A minibinder against a MaoC family dehydratase

Our target is a MaoC family dehydratase from Actinomycetota, possibly one domain of it: MATILNGPEAVRAAVGTEIGVSSWHTVTQDDIDRFAQVTGDDQWIHVDAERAAATPFGGTIAHGLFTLGLGPKFAYELFDLQGFAFGLNYGYDRVRFPAPLPVGSRVRMRALLARVEDVPGGIQLTVTQTFEREGHEKPVCVADFLMRLYSA

We start from this 85-residue minibinder: GVEIKFMDDFSEYEKRKAKKLARELVDDNIDELDEENGEEGDYDVFVYIGKRPYGLANINILIIDEDGEESYFEYTVSLEDVLNQ

The site is made mostly of target loops, which the binder meets mainly with its strands. Binder F46, Y48, L62 and Y72 lie against a largely nonpolar surface formed by target W44, T55, P56, F57, I61 and P100. Binder N60 and E74 hydrogen-bond to target Q43, and binder R52 pairs with target D42. Toward the edges, binder M7 and D8 meet target R51, while binder E70 and S71 reach target R133 and K138, respectively.

The structures and binding outcomes here are all computer predictions, not measurements. Each step mutates the best design so far, which we call the reference, and is compared with it.

Step 1. Adding F46->Y to the binder should make binding no different. This residue, on strand 2, rests against target P56 before and after. Aromatic rings sit well on proline, and tyrosine keeps the ring, so its hydroxyl seems to add little. We keep the starting design.

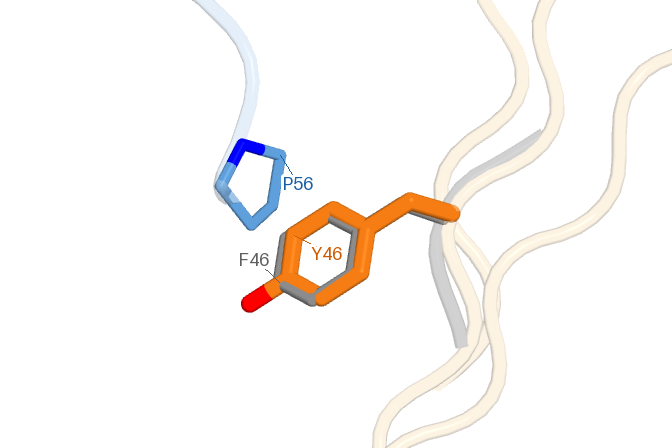
F46->Y beside target P56, with the old side chain in gray, the new one in orange and target residues in blue. Throughout, dashed lines are the polar contacts of just the one model drawn; the description keeps to bonds found in a majority of the models.

Step 2. In simulations, the N60->G + L62->F + E70->Y variant is predicted to bind less favorably than the reference. The mutations remove the amide that bonds to target Q43, enlarge the side chain on target P56 and F57, and take away the charge paired with target R133. The variant cannot be placed reliably on the target, so its new contacts are unknown. We set it aside.

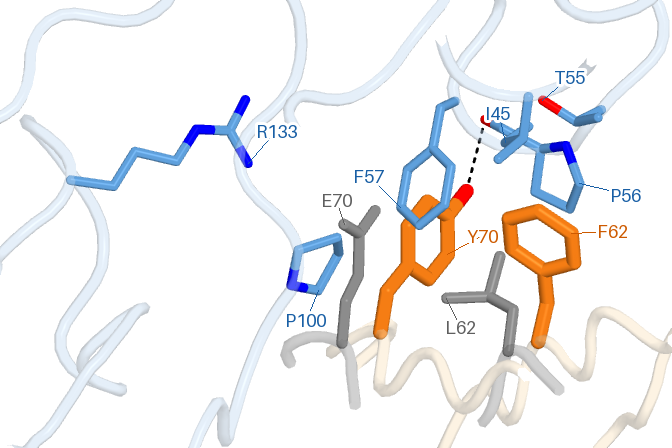
E70->Y and L62->F, with target P56, F57, P100 and R133 among the residues drawn.

Step 3. There is reason to expect that F46->N + E74->L makes binding much weaker. A small polar group replaces the ring on target P56, and on strand 4 a hydrocarbon replaces the hydrogen-bonding partner of target Q43. Either mismatch could be costly, but again we have no trustworthy structure to consult. The reference stands.

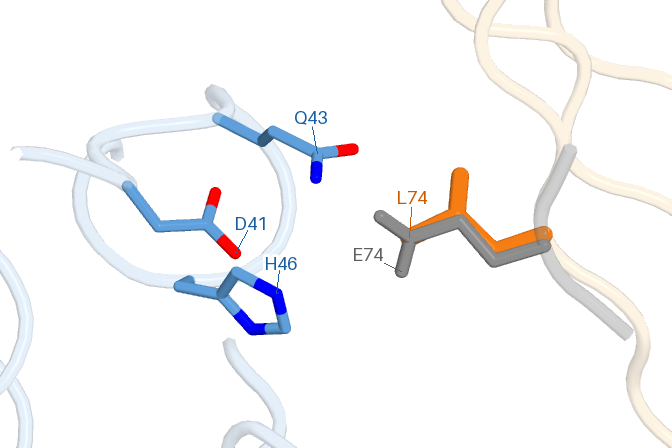
E74->L near target D41, Q43 and H46.

Step 4. The N29->A + E70->Q variant's predicted affinity is higher than the reference's. On strand 4, glutamine trades the salt bridge to target R133 for a hydrogen bond, stays on target P100 and adds contact with target F57. A neutral amide may suit this partly nonpolar spot better than a charge. Binder residue 29, in helix 1, has no lasting target contact, but alanine favors helices and could contribute. Both mutations enter the reference.

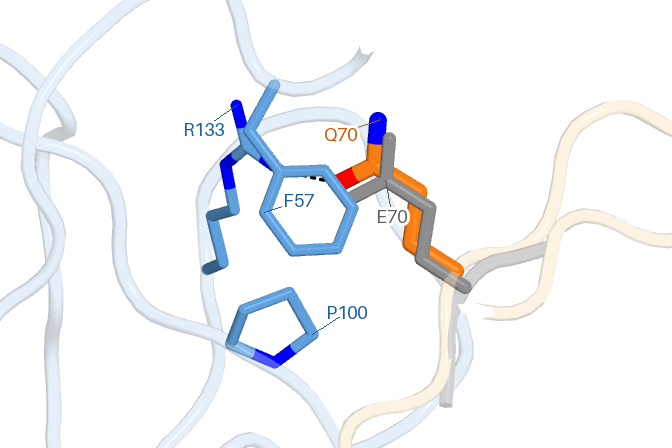
E70->Q with target F57, P100 and R133.

Step 5. Swap in F46->Y + G50->S and the binder is predicted to bind much like the reference. The ring still covers target P56, and the new serine on strand 2 only grazes target W44. Binder R52 loses its salt bridge to target D42, with no evident net cost. Neither mutation is kept.

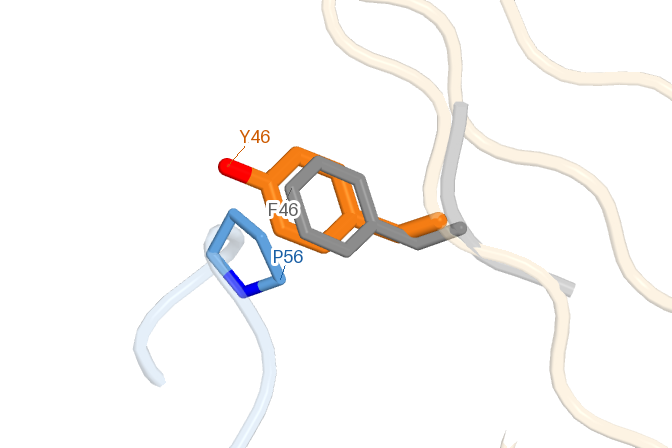
F46->Y next to target P56.

Step 6. Given V47->A + G50->S + A57->V, the model would expect improved binding. Binder positions 47 and 57 make no steady target contact before or after, and S50 just brushes target W44. Binder N58, however, gains a hydrogen bond to target Q43. Perhaps the sheet settles differently, since valine favors strands and serine is less flexible than glycine, but we cannot credit any single mutation. We carry all three forward.

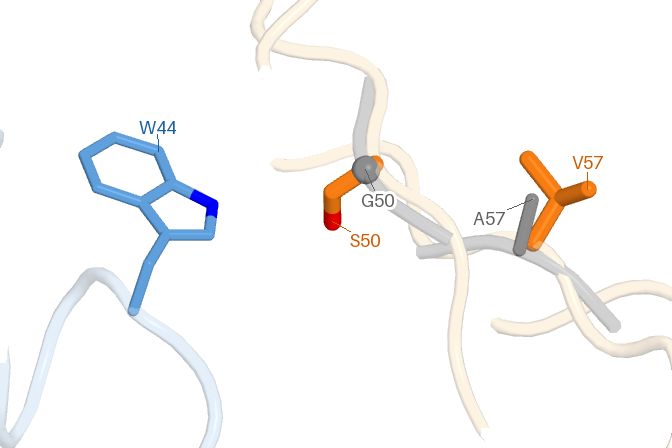
G50->S and A57->V, shown with target W44.

Step 7. Adding F46->Y to this new reference should leave binding about the same. Either ring lies on target P56, so the changes in the surrounding sheet seem to give the hydroxyl no new role. The binder keeps F46.

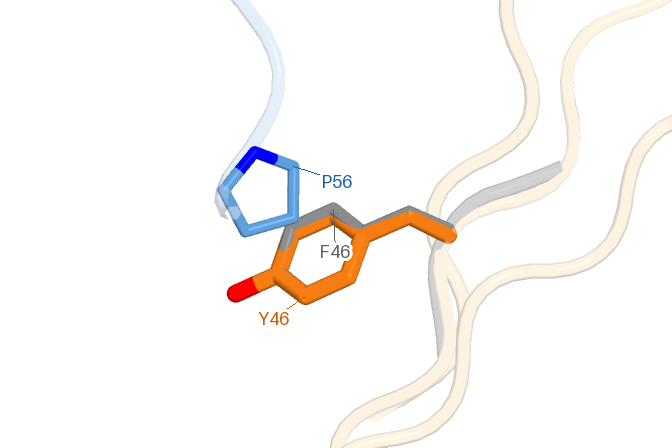
F46->Y and target P56.

Step 8. In the simulated complex, the L62->Y + Y72->W + E74->T variant is computed to bind far less favorably than the reference. Binder residue 62 leaves target P56 and picks up I61, while the tryptophan gives up target I45 and F57 and picks up A99. The short threonine no longer holds target Q43, and binder N60 loses its bond there too. Plausibly the larger rings disturb the fit just as the polar anchoring weakens. We discard the set.

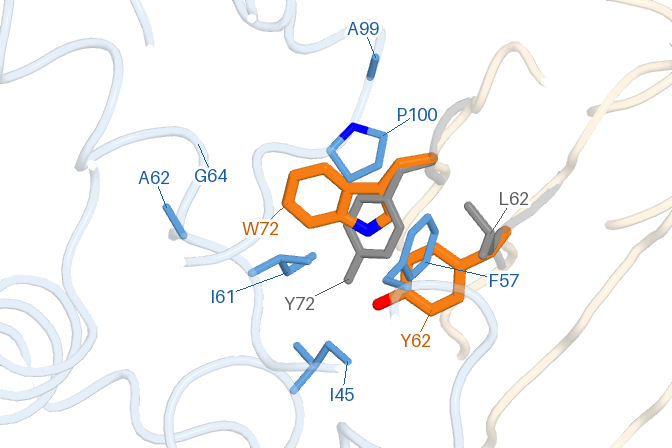
Y72->W and L62->Y among target I45, F57, I61, A99 and P100.

Step 9. We have reason to expect that S71->Q + E74->Q makes binding neither stronger nor weaker. Binder Q74 preserves the hydrogen bond to target Q43, suggesting that a negative charge is unnecessary there. Around target K138, binder residue 71 goes from hydrogen bonding to packing, binder E69 loses a bond to the backbone, and binder E36 gains a salt bridge. These trades may cancel, and the reference is unchanged.

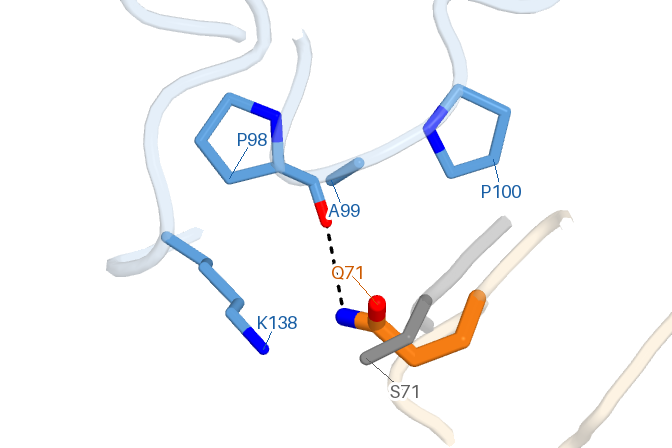
S71->Q beside target P98, A99, P100 and K138.

Step 10. The F46->G + Q70->N + E74->Q variant seems, by prediction, to have lower affinity. Glycine leaves target P56 almost untouched by position 46, and the shorter asparagine lies on target F57 and P100 without bonding to R133. Binder Q74 still holds target Q43, though binder N60 lets go. Since Q74 was tolerated in step 9, suspicion falls on the other two mutations. None is retained.

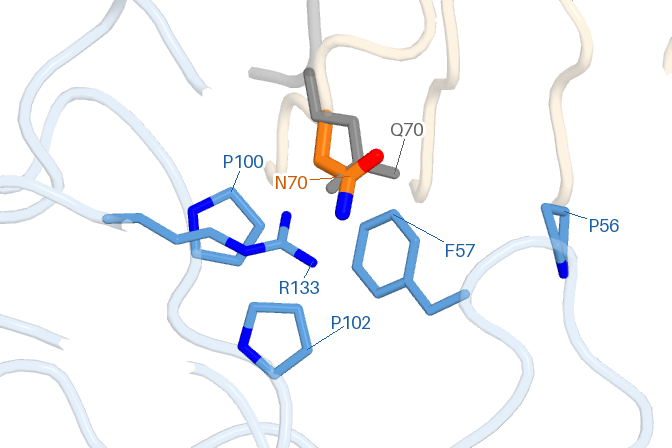
Q70->N with target P56, F57, P100, P102 and R133.

Step 11. Swap in F46->M + Y48->M and we get what is predicted to be a weaker binder. The methionines touch the same target residues as the rings did: P56 for binder position 46, W44 and T55 for position 48. Binder S50 even gains a hydrogen bond to target W44, while binder Y72 loses target I45. Flexible chains may cover this surface less well than flat, rigid rings. The rings stay.

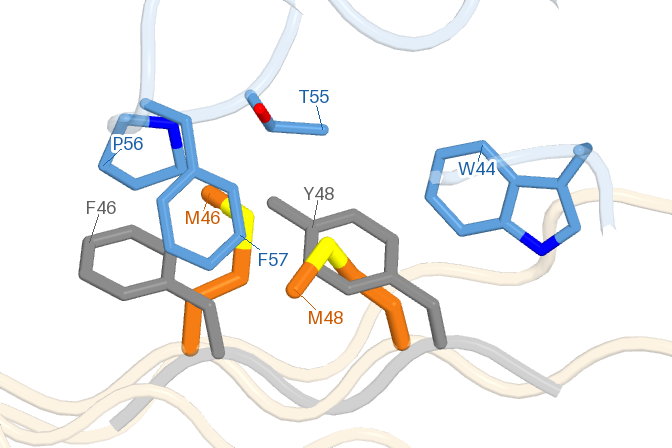
Y48->M and F46->M against target W44, T55, P56 and F57.

Step 12. Given E69->S + E74->R, the model expects essentially unaltered binding. Arginine keeps the hydrogen bond to target Q43 and adds a salt bridge to target D41. Serine removes a like charge near target E137, but also gives up hydrogen bonds to the backbone of target E137 and K138. Gains and losses may balance, and we keep the reference.

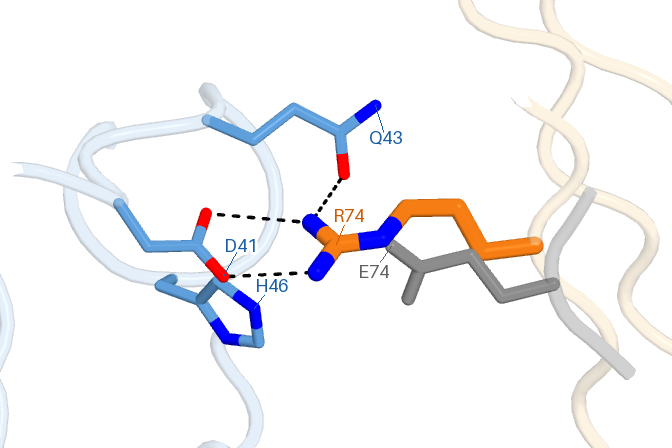
E74->R near target D41, Q43 and H46.

Step 13. Adding D27->K should make no real difference to binding. The mutation reverses a charge in helix 1, where neither side chain makes steady contact with the target. We leave it out.

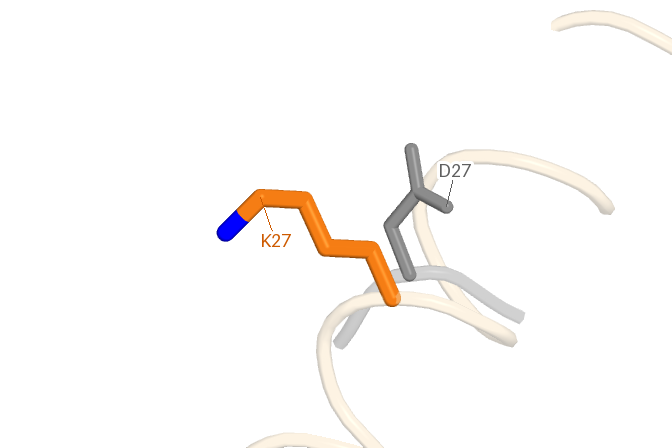
D27->K, with no target residue close enough to draw.

Step 14. In simulations, the K5->E variant is predicted to bind more favorably than the reference. This charge reversal is on strand 1, and neither residue has a steady target contact. Elsewhere, binder Y48 gains target F57 and binder Y72 loses target I45. The effect may be indirect or electrostatic, but the contacts do not really explain it. K5->E joins the reference.

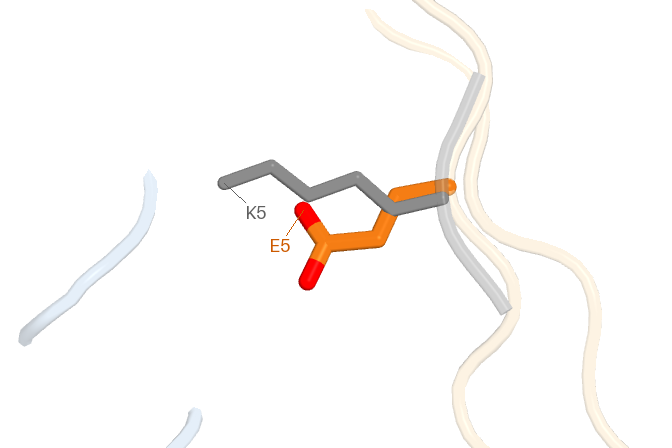
K5->E, with no target residue near enough to be shown.

Step 15. There are grounds to expect that M7->E + F46->L makes binding much weaker. In the binder's loop, glutamate still touches target W44 and forms a salt bridge with target R51, but loses methionine's packing and backbone hydrogen bond with that arginine. Leucine stays on target P56, without a ring. Binder R52 and N58 also lose contacts with target Q43, and binder Y48 with target F57. The new charge pair apparently cannot compensate, and we drop both mutations.

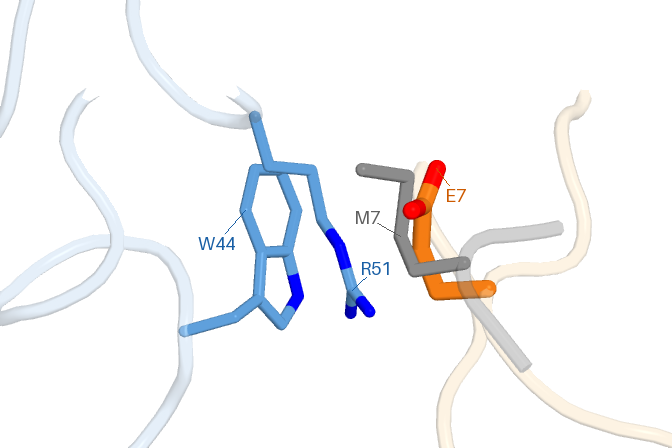
M7->E with target W44 and R51.

Step 16. The L62->F variant's computed affinity is lower than the reference's. Leucine, on strand 3, nestles against target P56, F57 and P100. Phenylalanine keeps F57 but exchanges the prolines for target I45 and I61, and binder Y48 and Y72 both lose target F57. With the mutation isolated, we can infer that a ring here crowds its neighbors, which also fits steps 2 and 8. Leucine stays.

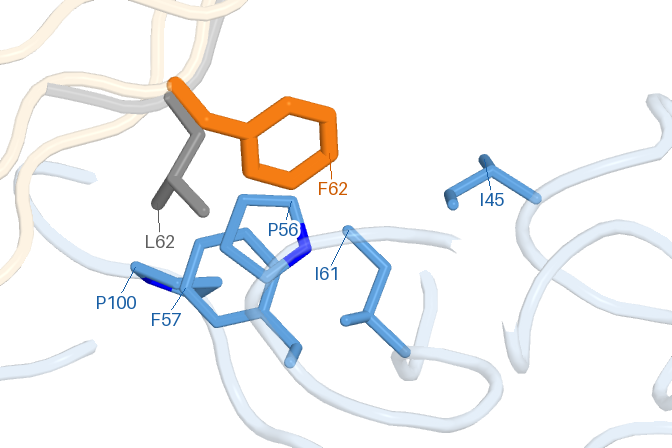
L62->F among target I45, P56, F57, I61 and P100.

Step 17. Swap in Q70->D + S71->D + Y72->W and the binder is predicted to end up far weaker. Binder D70 stays on target P100 but loses the bond to target R133, while binder D71 makes a salt bridge to target K138. The tryptophan gains target I45 but loses A99 and the backbone-to-backbone hydrogen bond with target P98. Strand 4 may be pushed out of place, although we cannot separate the causes. The reference stands.

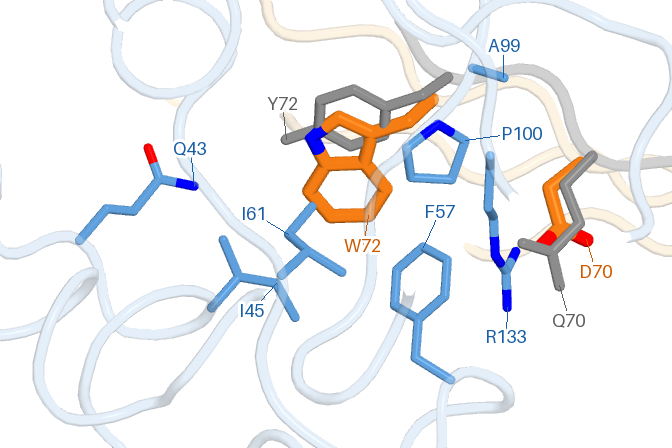
Y72->W and Q70->D, with target I45, F57, I61, A99, P100 and R133 among the residues drawn.

Step 18. Given F46->L + E74->W, the model would expect greatly diminished binding. Leucine again touches target P56, but the tryptophan only skims target D41 and Q43, and glutamate's hydrogen bond to Q43 is gone. Binder Y48, R52 and E69 lose contacts as well. A bulky ring seems ill suited to this polar spot, though the leucine may share the blame. Neither is kept.

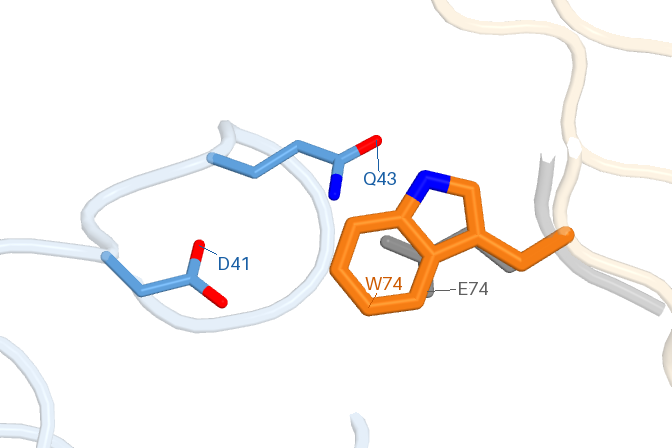
E74->W beside target D41 and Q43.

The best design is therefore the reference from step 14, carrying K5->E + N29->A + V47->A + G50->S + A57->V + E70->Q. It is predicted to bind far better than the start, with a confidently modelled interface. Here is its sequence: GVEIEFMDDFSEYEKRKAKKLARELVDDAIDELDEENGEEGDYDVFAYISKRPYGLVNINILIIDEDGEQSYFEYTVSLEDVLNQ

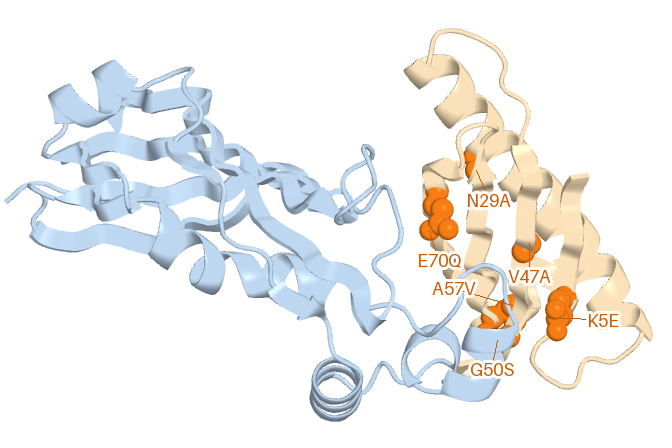
The whole final complex, with the target in pale blue, the binder in pale orange and the side chains that differ from the start as orange spheres.

So what does this target want from a binder? The predictions favor a fitted nonpolar center: phenylalanine or tyrosine at binder position 46 on target P56, binder Y48 across target W44, T55 and F57, and binder L62 on target P56, F57 and P100. Binder Y72 completes it, lying on target F57, I61, A99 and P100 with its backbone bonded to P98.

Around that center, they favor long polar side chains. Glutamate, glutamine or arginine at binder position 74 can bond to target Q43, alongside binder N58 and N60. Glutamine at binder position 70 reaches target R133, where the shorter asparagine and aspartate do not. Binder M7 holds target W44 and R51, and binder R52 pairs with target D42, while binder positions 69 and 71 appear more forgiving. Residues off the interface also deserve attention, as K5->E shows.

The predictions argue against a ring at binder position 62. With less certainty, because these mutations came in groups, they also disfavor losing the rings at 46 and 48, tryptophan at 72, and short or nonpolar side chains at 74. And no variant that adds a salt bridge is predicted to bind better, so a new charge pair is a poor reason to disturb the packing.